# Nanobody replacements against a Duganella BPSL0067 family protein

The target is a BPSL0067 family protein from Duganella, possibly a single domain of it.

Target sequence: MEYRYKGSLAALENAAPVGDGGSVALVCHYAGAPATAVWRPGPRVLDALRVWPGTAIATFAAPTAGYTPMQGQCAALFLAAGPPDAEGRPSYIVILEQAPQQRIQPRIVRRYTPQQVKGLRLADCDNAEAYYLIR

Starting nanobody, numbered sequentially along the chain: QVQLVEYGGGSVQAGGYLRLSCVASGSTSTIIENGWYRQAPGKERELVASISSTGRTIYADSVKGRFTISRDNAKNTVYLQMNSLKPEDTAVYYCAAFTYGGIALDYWGQGTQVTVSS

Predicted structure:
């Protein structure tokens, strides 16, 4: 039970934002994701056997909590994994995202250790380790 | 495919400045993010600064307020202005380009040495 945009992802690049321009509106509109109150974390994106392009993904502050629509949390469409590291995990991911007053565009999301997150003061949206498939 | 060449490295005294350039060629329209990384002897390569296609920047805390990343799209060139240099900034600096055109690929320059003497 995954939410996925099956249309042309290339056609979405540089398109105008939908809804309020927030990240949730993107996945609800294109991937048919339900209201955030019912979202639960599926597999972690970096640990999933396969994530299809167009799959709706989101950050979750805690694995037992639902999605919290607050600063530093976001949703996006998955585009691609970067090259695997020595353990076979993607070294980064590419997501398709929107923000108010910006065109829909790809963004790289790197992996960070907890020490790096603290030292760079990163939000969950900045860290590939924080992304899960939406269920 | 993207090729990257760094320019502008060298030696300076502490408190000095340098400006690095990274010239990209090839399929440059697929670049979605550029970055500068550095590697000091005995240390792992670390992010110094990145800039996205929308102009969003990330800086390492150790360089915030001193370094500025910028991009000139007409020249396919990314710059790193490095001010108030410290001996701990001594490293080989690499530029990187992250691309997406159906698959995600990254490209790296050969690196340029920056040495800051006390």
């Amino acid at each position: 039970m995954e939410y996925r945009y099956k249309g042309s992802l290339a056609a979405l690049e540089n398109a105008a934002p939908v809804g309020d321009g927030g990240s949730v509106a993107l996945v609800c509109h294109y991937a048919g994701a339900p209201a955030t109150a019912v979202w639960r974390p599926g597999p972690r994106v970096l640990d999933a056997l396969r994530v299809w392009p167009g799959t709706a993904i989101a950050t979750f502050a805690a694995p037992t909590a639902g999605y919290t629509p607050m600063q530093g949390q976001c949703a996006a469409l998955f585009l691609a994994a970067g090259p695997p590291d020595a353990e076979g995990r993607p070294s980064y991911i590419v997501i398709l995202e929107q923000a108010p007053q910006q065109r829909i565009q790809p963004r790289i999301v790197r992996r960070y250790t907890p020490q790096q997150v603290k030292g760079l003061r990163l939000a969950d949206c900045d860290n590939a380790e924080a992304y899960y498939l939406i269920r | 495919q993207v090729q990257l060449v760094e320019y502008g490295g060298g030696s300076v005294q502490a408190g000095g400045y340098l400006r690095l350039s990274c010239v990209a060629s090839g399929s440059t329209s697929t670049i979605i993010e550029n970055g500068w990384y550095r590697q000091a002897p005995g240390k792992e390569r670390e992010l110094v600064a990145s800039i996205s296609s929308t102009g969003r920047t990330i800086y390492a805390d150790s360089v915030k307020g001193r370094f500025t990343i910028s991009r000139d799209n007409a020249k396919n060139t990314v710059y790193l202005q490095m001010n108030s240099l410290k001996p701990e900034d001594t490293a080989v600096y690499y530029c990187a380009a992250f691309t997406y055109g159906g698959i995600a690929l990254d490209y790296w320059g050969q690196g340029t040495q920056v040495t800051v003497s006390s």

All structures here are predicted, and every binding outcome is computed from them rather than measured.

## Trial 1: Leu105Lys

What happens when lysine replaces the binder's Leu105 in CDR3?

Result: The modelled interface improves, and Lys105 joins the baseline. Both side chains only graze target Tyr92, while binder Ile32 loses contact with target Val94. The contacts do not explain the gain, though a charged residue may suit a position at the interface's edge.

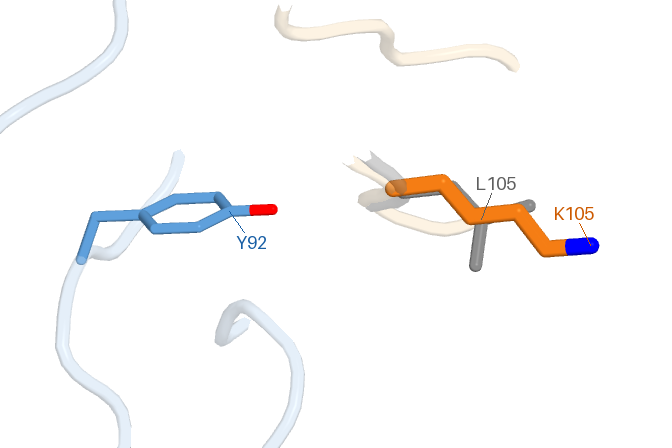
Leu105Lys beside target Tyr92, with the old side chain gray, the new one orange and target residues blue. Each close-up shows one of several predicted models, with close polar atoms joined by dashes; the discussion ignores those that don't recur across predictions.

## Trial 2: Glu33Trp

How does tryptophan fare in place of Glu33 in CDR1?

Result: The replacement is predicted to impair binding severely, so Glu33 stays. Glutamate rests against target Ile108 and forms a salt bridge with target Arg110, whereas the tryptophan variant cannot be placed reliably on the target. Lost charge and added bulk could both contribute.

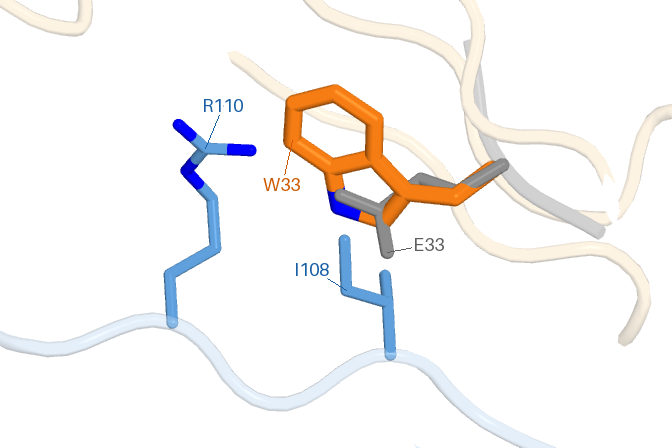
Glu33Trp with target Ile108 and Arg110.

## Trial 3: Asp106Ile

What follows from exchanging the binder's CDR3 Asp106 for isoleucine?

Result: The modelled interface deteriorates, and the baseline keeps Asp106. Aspartate lies against target Tyr92 and makes hydrogen bonds to it, including through the backbone. Isoleucine loses that bonding but touches Tyr92 and target Pro83, while binder Leu47 gains contact with target Arg110. The extra packing apparently cannot make up for the hydrogen bonds.

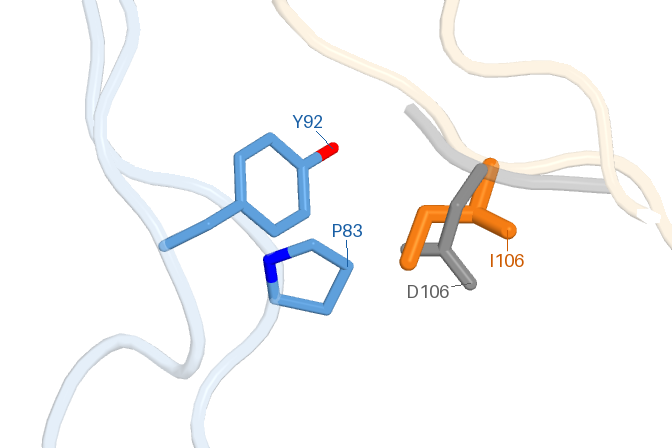
Asp106Ile with target Pro83 and Tyr92.

## Trial 4: Ile32Val

What is the effect of shortening CDR1's Ile32 to valine?

Result: Predicted binding is essentially unchanged, and Ile32 remains. Either residue sits against target Pro106, Arg107 and Ile108. Both are branched and hydrophobic, and isoleucine's extra carbon seems dispensable on this strand.

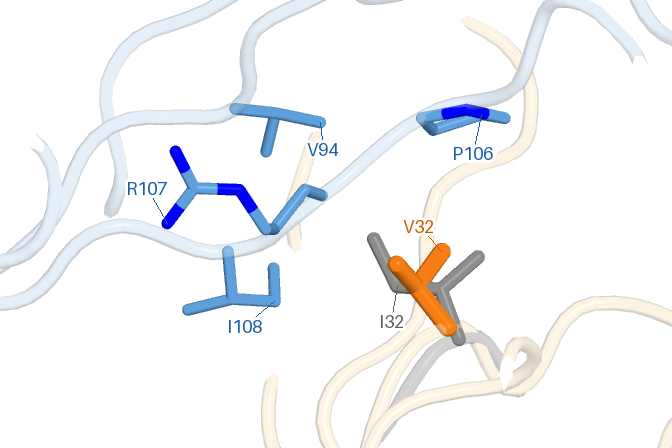
Ile32Val with target Val94, Pro106, Arg107 and Ile108.

## Trial 5: Glu33Asp

How does aspartate compare with glutamate at binder position 33?

Result: This replacement is predicted to improve binding and is carried forward. Aspartate preserves both the packing against target Ile108 and the salt bridge to target Arg110. With the partners unchanged, the reason is uncertain, but a shorter, less flexible side chain may hold its charge in place more easily.

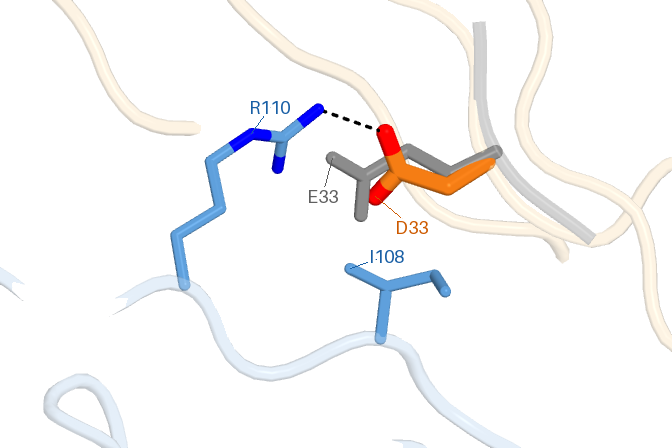
Glu33Asp with target Ile108 and Arg110.

## Trial 6: Lys105Arg

What does arginine do in place of the binder's Lys105?

Result: The modelled interface holds about steady, so the baseline retains lysine. Each residue merely brushes target Tyr92. The two positive side chains appear interchangeable at this peripheral position.

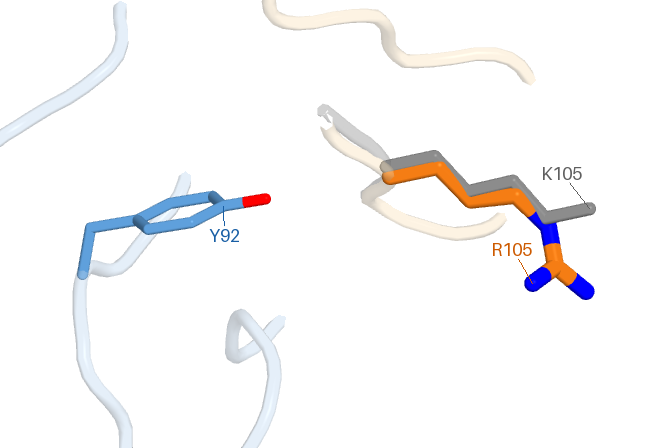
Lys105Arg beside target Tyr92.

## Trial 7: Asp33Pro

What happens with proline instead of Asp33 in CDR1?

Result: The modelled interface deteriorates sharply, and Asp33 stays. Proline gives up the contact with target Ile108 and the bridge to target Arg110, finding no consistent partner.

Other contacts shift too. Binder Ile32 leaves Ile108, binder Ser53 trades its hydrogen bond to target Gln105 for packing, and binder Ser52 meets target Arg107. Binder Asp61 leaves target Gly119 and pairs with target Arg121. Besides removing the charge, proline may distort the loop.

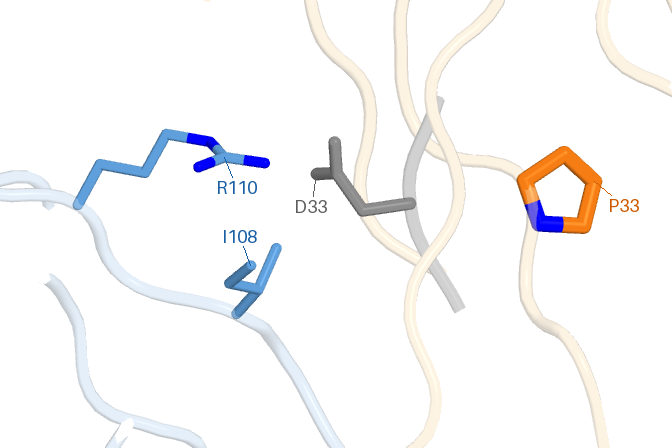
Asp33Pro with target Ile108 and Arg110.

## Trial 8: Gly35Asp

How does the design respond when CDR1's Gly35 becomes aspartate?

Result: The replacement is predicted to impair binding greatly and is dropped. Glycine only skims target Arg110, whereas aspartate forms a salt bridge with it. However, binder Tyr37 loses its hydrogen bond to that arginine, and binder Tyr100 loses target Pro106. Binder Lys64 also approaches the similarly charged target Arg121. The new bridge probably disturbs an arrangement that already suits Arg110.

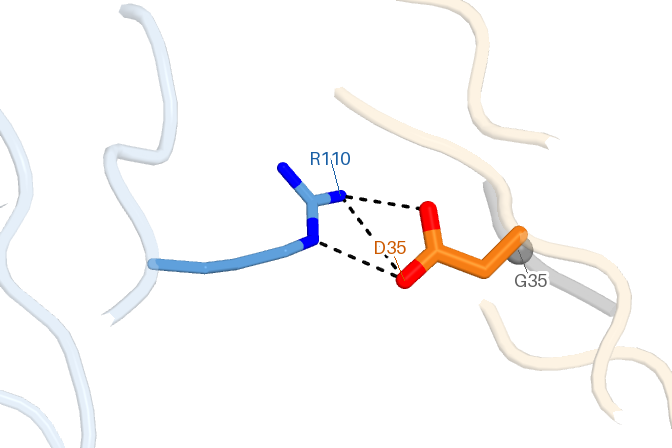
Gly35Asp beside target Arg110.

## Trial 9: Asn34Tyr

What comes of replacing Asn34 in CDR1 with tyrosine?

Result: The modelled interface deteriorates, leaving the baseline as it is. Both residues have only marginal contact with target Arg110, but binder Tyr100 comes away from target Pro106. This suggests an indirect effect, perhaps through the positioning of the binder's loops.

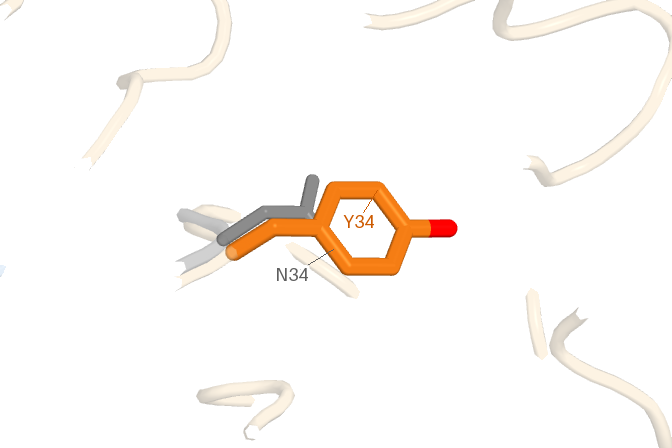
Asn34Tyr, with no target residue near enough to be drawn.

## Trial 10: Ala104Tyr

How does tyrosine compare with the binder's Ala104 in CDR3?

Result: Tyrosine is predicted to impair binding severely, so alanine remains. Ala104 lightly touches target Ala80, Ala81, Gly82, Pro83, Tyr92 and Val94. With tyrosine, the predicted arrangement of the complex becomes unreliable. Those light contacts may mark a space too tight for an aromatic ring.

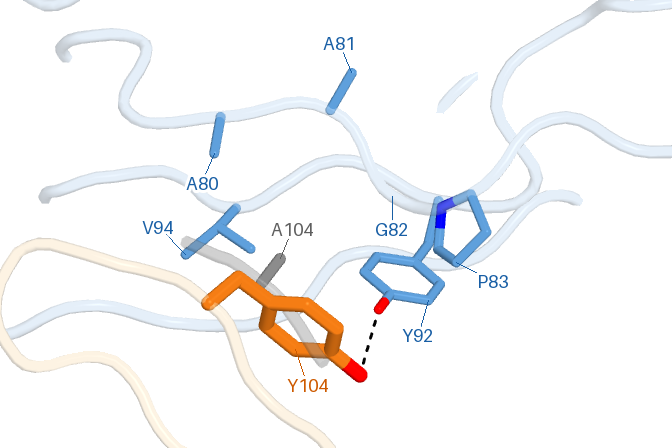
Ala104Tyr with target Ala80 through Pro83, Tyr92 and Val94.

## Trial 11: Asn34Leu

What does leucine do at binder position 34?

Result: The modelled interface deteriorates greatly, and the baseline keeps Asn34. Asparagine's faint contact with target Arg110 gives way to no lasting contact at all, which hardly explains so large a loss. Since tyrosine also does worse, asparagine's small polar side chain may help support CDR1's shape.

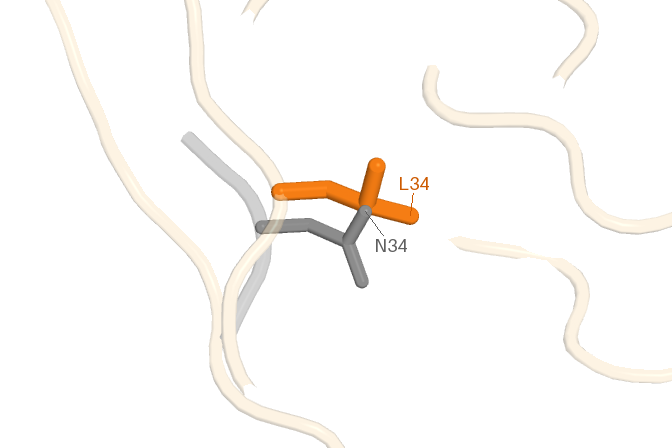
Asn34Leu, with no target residue within drawing range.

## Trial 12: Ile32Pro

What follows when proline replaces Ile32 in CDR1?

Result: This replacement is predicted to impair binding heavily and is discarded. Isoleucine nestles against target Pro106 and Ile108, while the proline variant has no dependable modelled placement. Because valine is tolerated, proline's constraint on the backbone is a likelier cause than its smaller size.

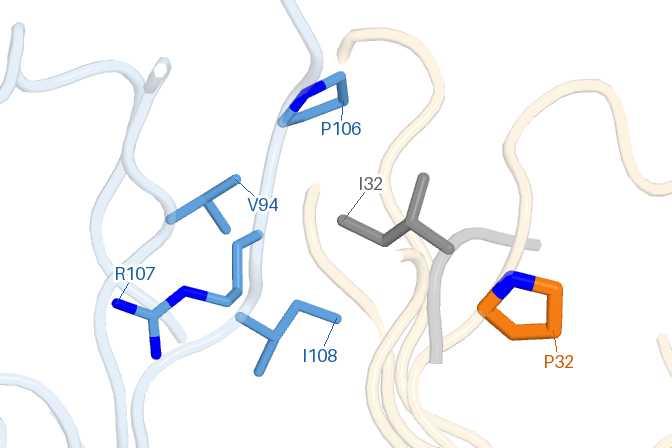
Ile32Pro with target Val94, Pro106, Arg107 and Ile108.

## Trial 13: Tyr100Val

How does valine perform in place of CDR3's Tyr100?

Result: The modelled interface deteriorates sharply, so Tyr100 stays. Tyrosine covers target Leu79, Ala80, Val94 and Pro106, but valine reaches only Leu79 and Val94. Binder Ile32 exchanges target Ile108 for Val94, and binder Arg56 gains a salt bridge with target Glu97. Valine seems too small for this hydrophobic patch.

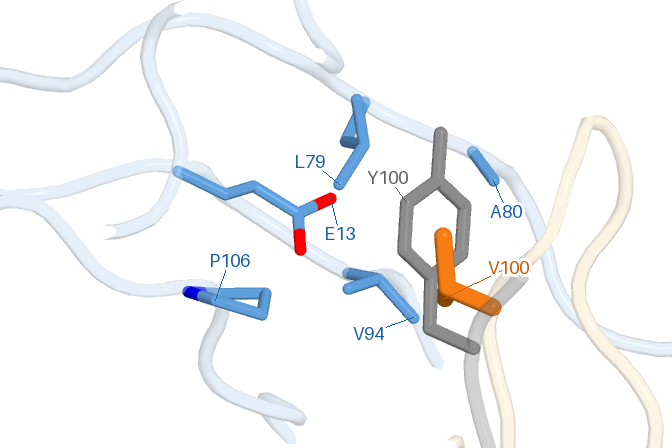
Tyr100Val with target Glu13, Leu79, Ala80, Val94 and Pro106.

## Trial 14: Asp33Asn

What is the effect of turning the binder's Asp33 into asparagine?

Result: Asparagine is predicted to impair binding greatly, and aspartate is retained. The contact with target Ile108 survives, but the salt bridge to target Arg110 disappears. Binder Asp61 gains a backbone hydrogen bond with target Gly119 and a salt bridge with target Arg121, and binder Ala104 settles against target Tyr92, without rescuing the design. The two side chains have nearly the same shape, so this comparison points strongly to the negative charge.

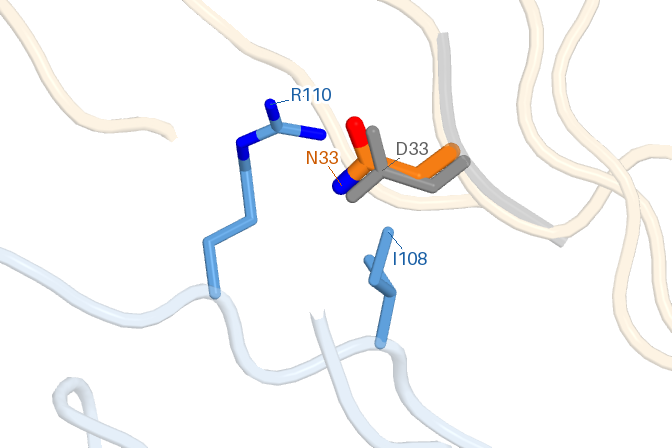
Asp33Asn with target Ile108 and Arg110.

## Trial 15: Tyr100His

How does histidine's ring compare with tyrosine's at binder position 100?

Result: The modelled interface deteriorates steeply, and the baseline is unchanged. Histidine keeps target Leu79, Val94 and Pro106 and adds a hydrogen bond to target Glu13, but loses target Ala80, as valine does. The patch appears to prefer a larger, less polar ring.

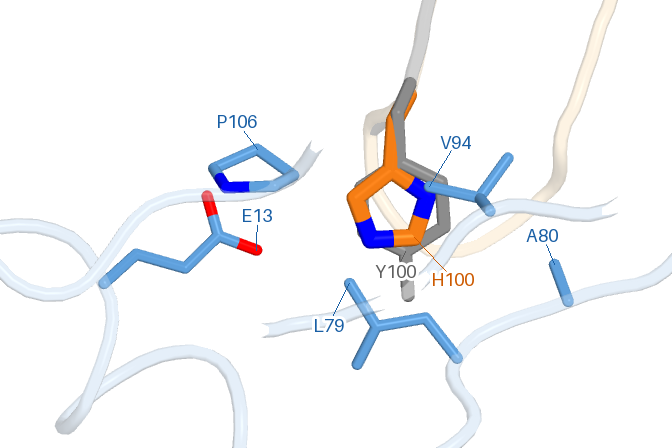
Tyr100His with target Glu13, Leu79, Ala80, Val94 and Pro106.

## Trial 16: Asp33Tyr

What happens when tyrosine takes the place of the binder's Asp33?

Result: The replacement is predicted to impair binding severely and is set aside. Tyrosine still meets target Ile108 but lacks the bridge to target Arg110. Binder Ser53 and Asp106 lose their hydrogen bonds to target Gln105 and Tyr92, respectively, and binder Tyr100 loses target Pro106. Every uncharged residue tried here does far worse, consistent with a need for an acid.

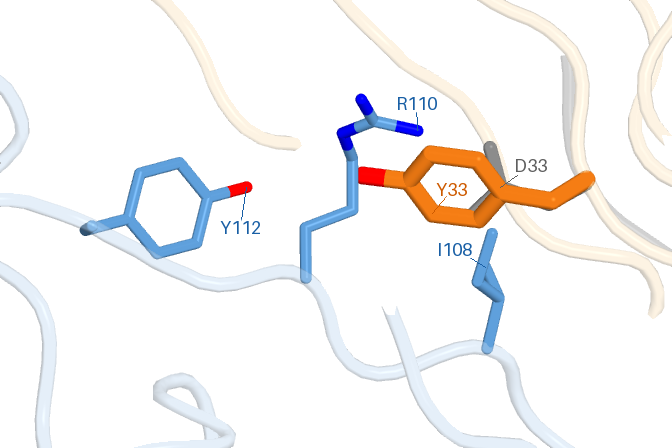
Asp33Tyr with target Ile108, Arg110 and Tyr112.

## Trial 17: Ile58Gln

What does glutamine do in place of Ile58 in CDR2?

Result: The modelled interface improves, and Gln58 enters the baseline. Isoleucine presses against target Asp126, whereas glutamine lightly touches target Tyr112, Leu120, Leu122 and Asp126. Binder Asp61 also loses contact with target Gly119. A polar amide may be a better neighbour for the charged aspartate, although no new hydrogen bond appears to support that explanation.

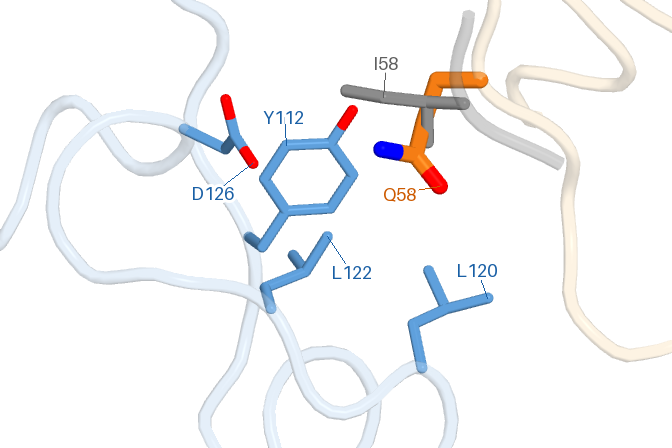
Ile58Gln with target Tyr112, Leu120, Leu122 and Asp126.

## The overall best design

The best design carries Glu33Asp, Ile58Gln and Leu105Lys. Its interface is modelled with confidence, and it is predicted to bind far better than the starting nanobody.

Final sequence: QVQLVEYGGGSVQAGGYLRLSCVASGSTSTIIDNGWYRQAPGKERELVASISSTGRTQYADSVKGRFTISRDNAKNTVYLQMNSLKPEDTAVYYCAAFTYGGIAKDYWGQGTQVTVSS

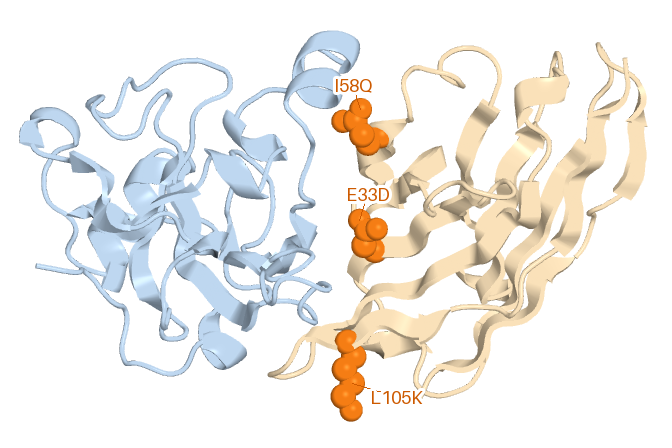
The whole final complex, with the target pale blue, the binder pale orange and side chains that differ from the start as orange spheres.

## What this target wants from a binder

The predictions favor an acid at binder position 33, preferably aspartate, paired with target Arg110. In the final model, binder Tyr37 and Ser50 hydrogen-bond to that arginine while Leu47 and Phe98 lie against it. Binder Arg56 also forms a salt bridge with target Asp126, though none of these supporting residues is tested by replacement.

On the target's hydrophobic strands, the predictions favor tyrosine at binder position 100 over Leu79, Ala80, Val94 and Pro106, and isoleucine or valine at binder position 32 against Pro106 and Ile108. Binder Asp106 supplies hydrogen bonding to target Tyr92. Among the binder's lightly contacting positions, glutamine suits 58 and lysine or arginine suits 105.

The predictions disfavor removing the charge at binder position 33, putting proline at 32, shrinking Tyr100 or making Asp106 hydrophobic. They also favor leaving binder Asn34, Gly35 and Ala104 alone, since even residues with little target contact can be costly to replace.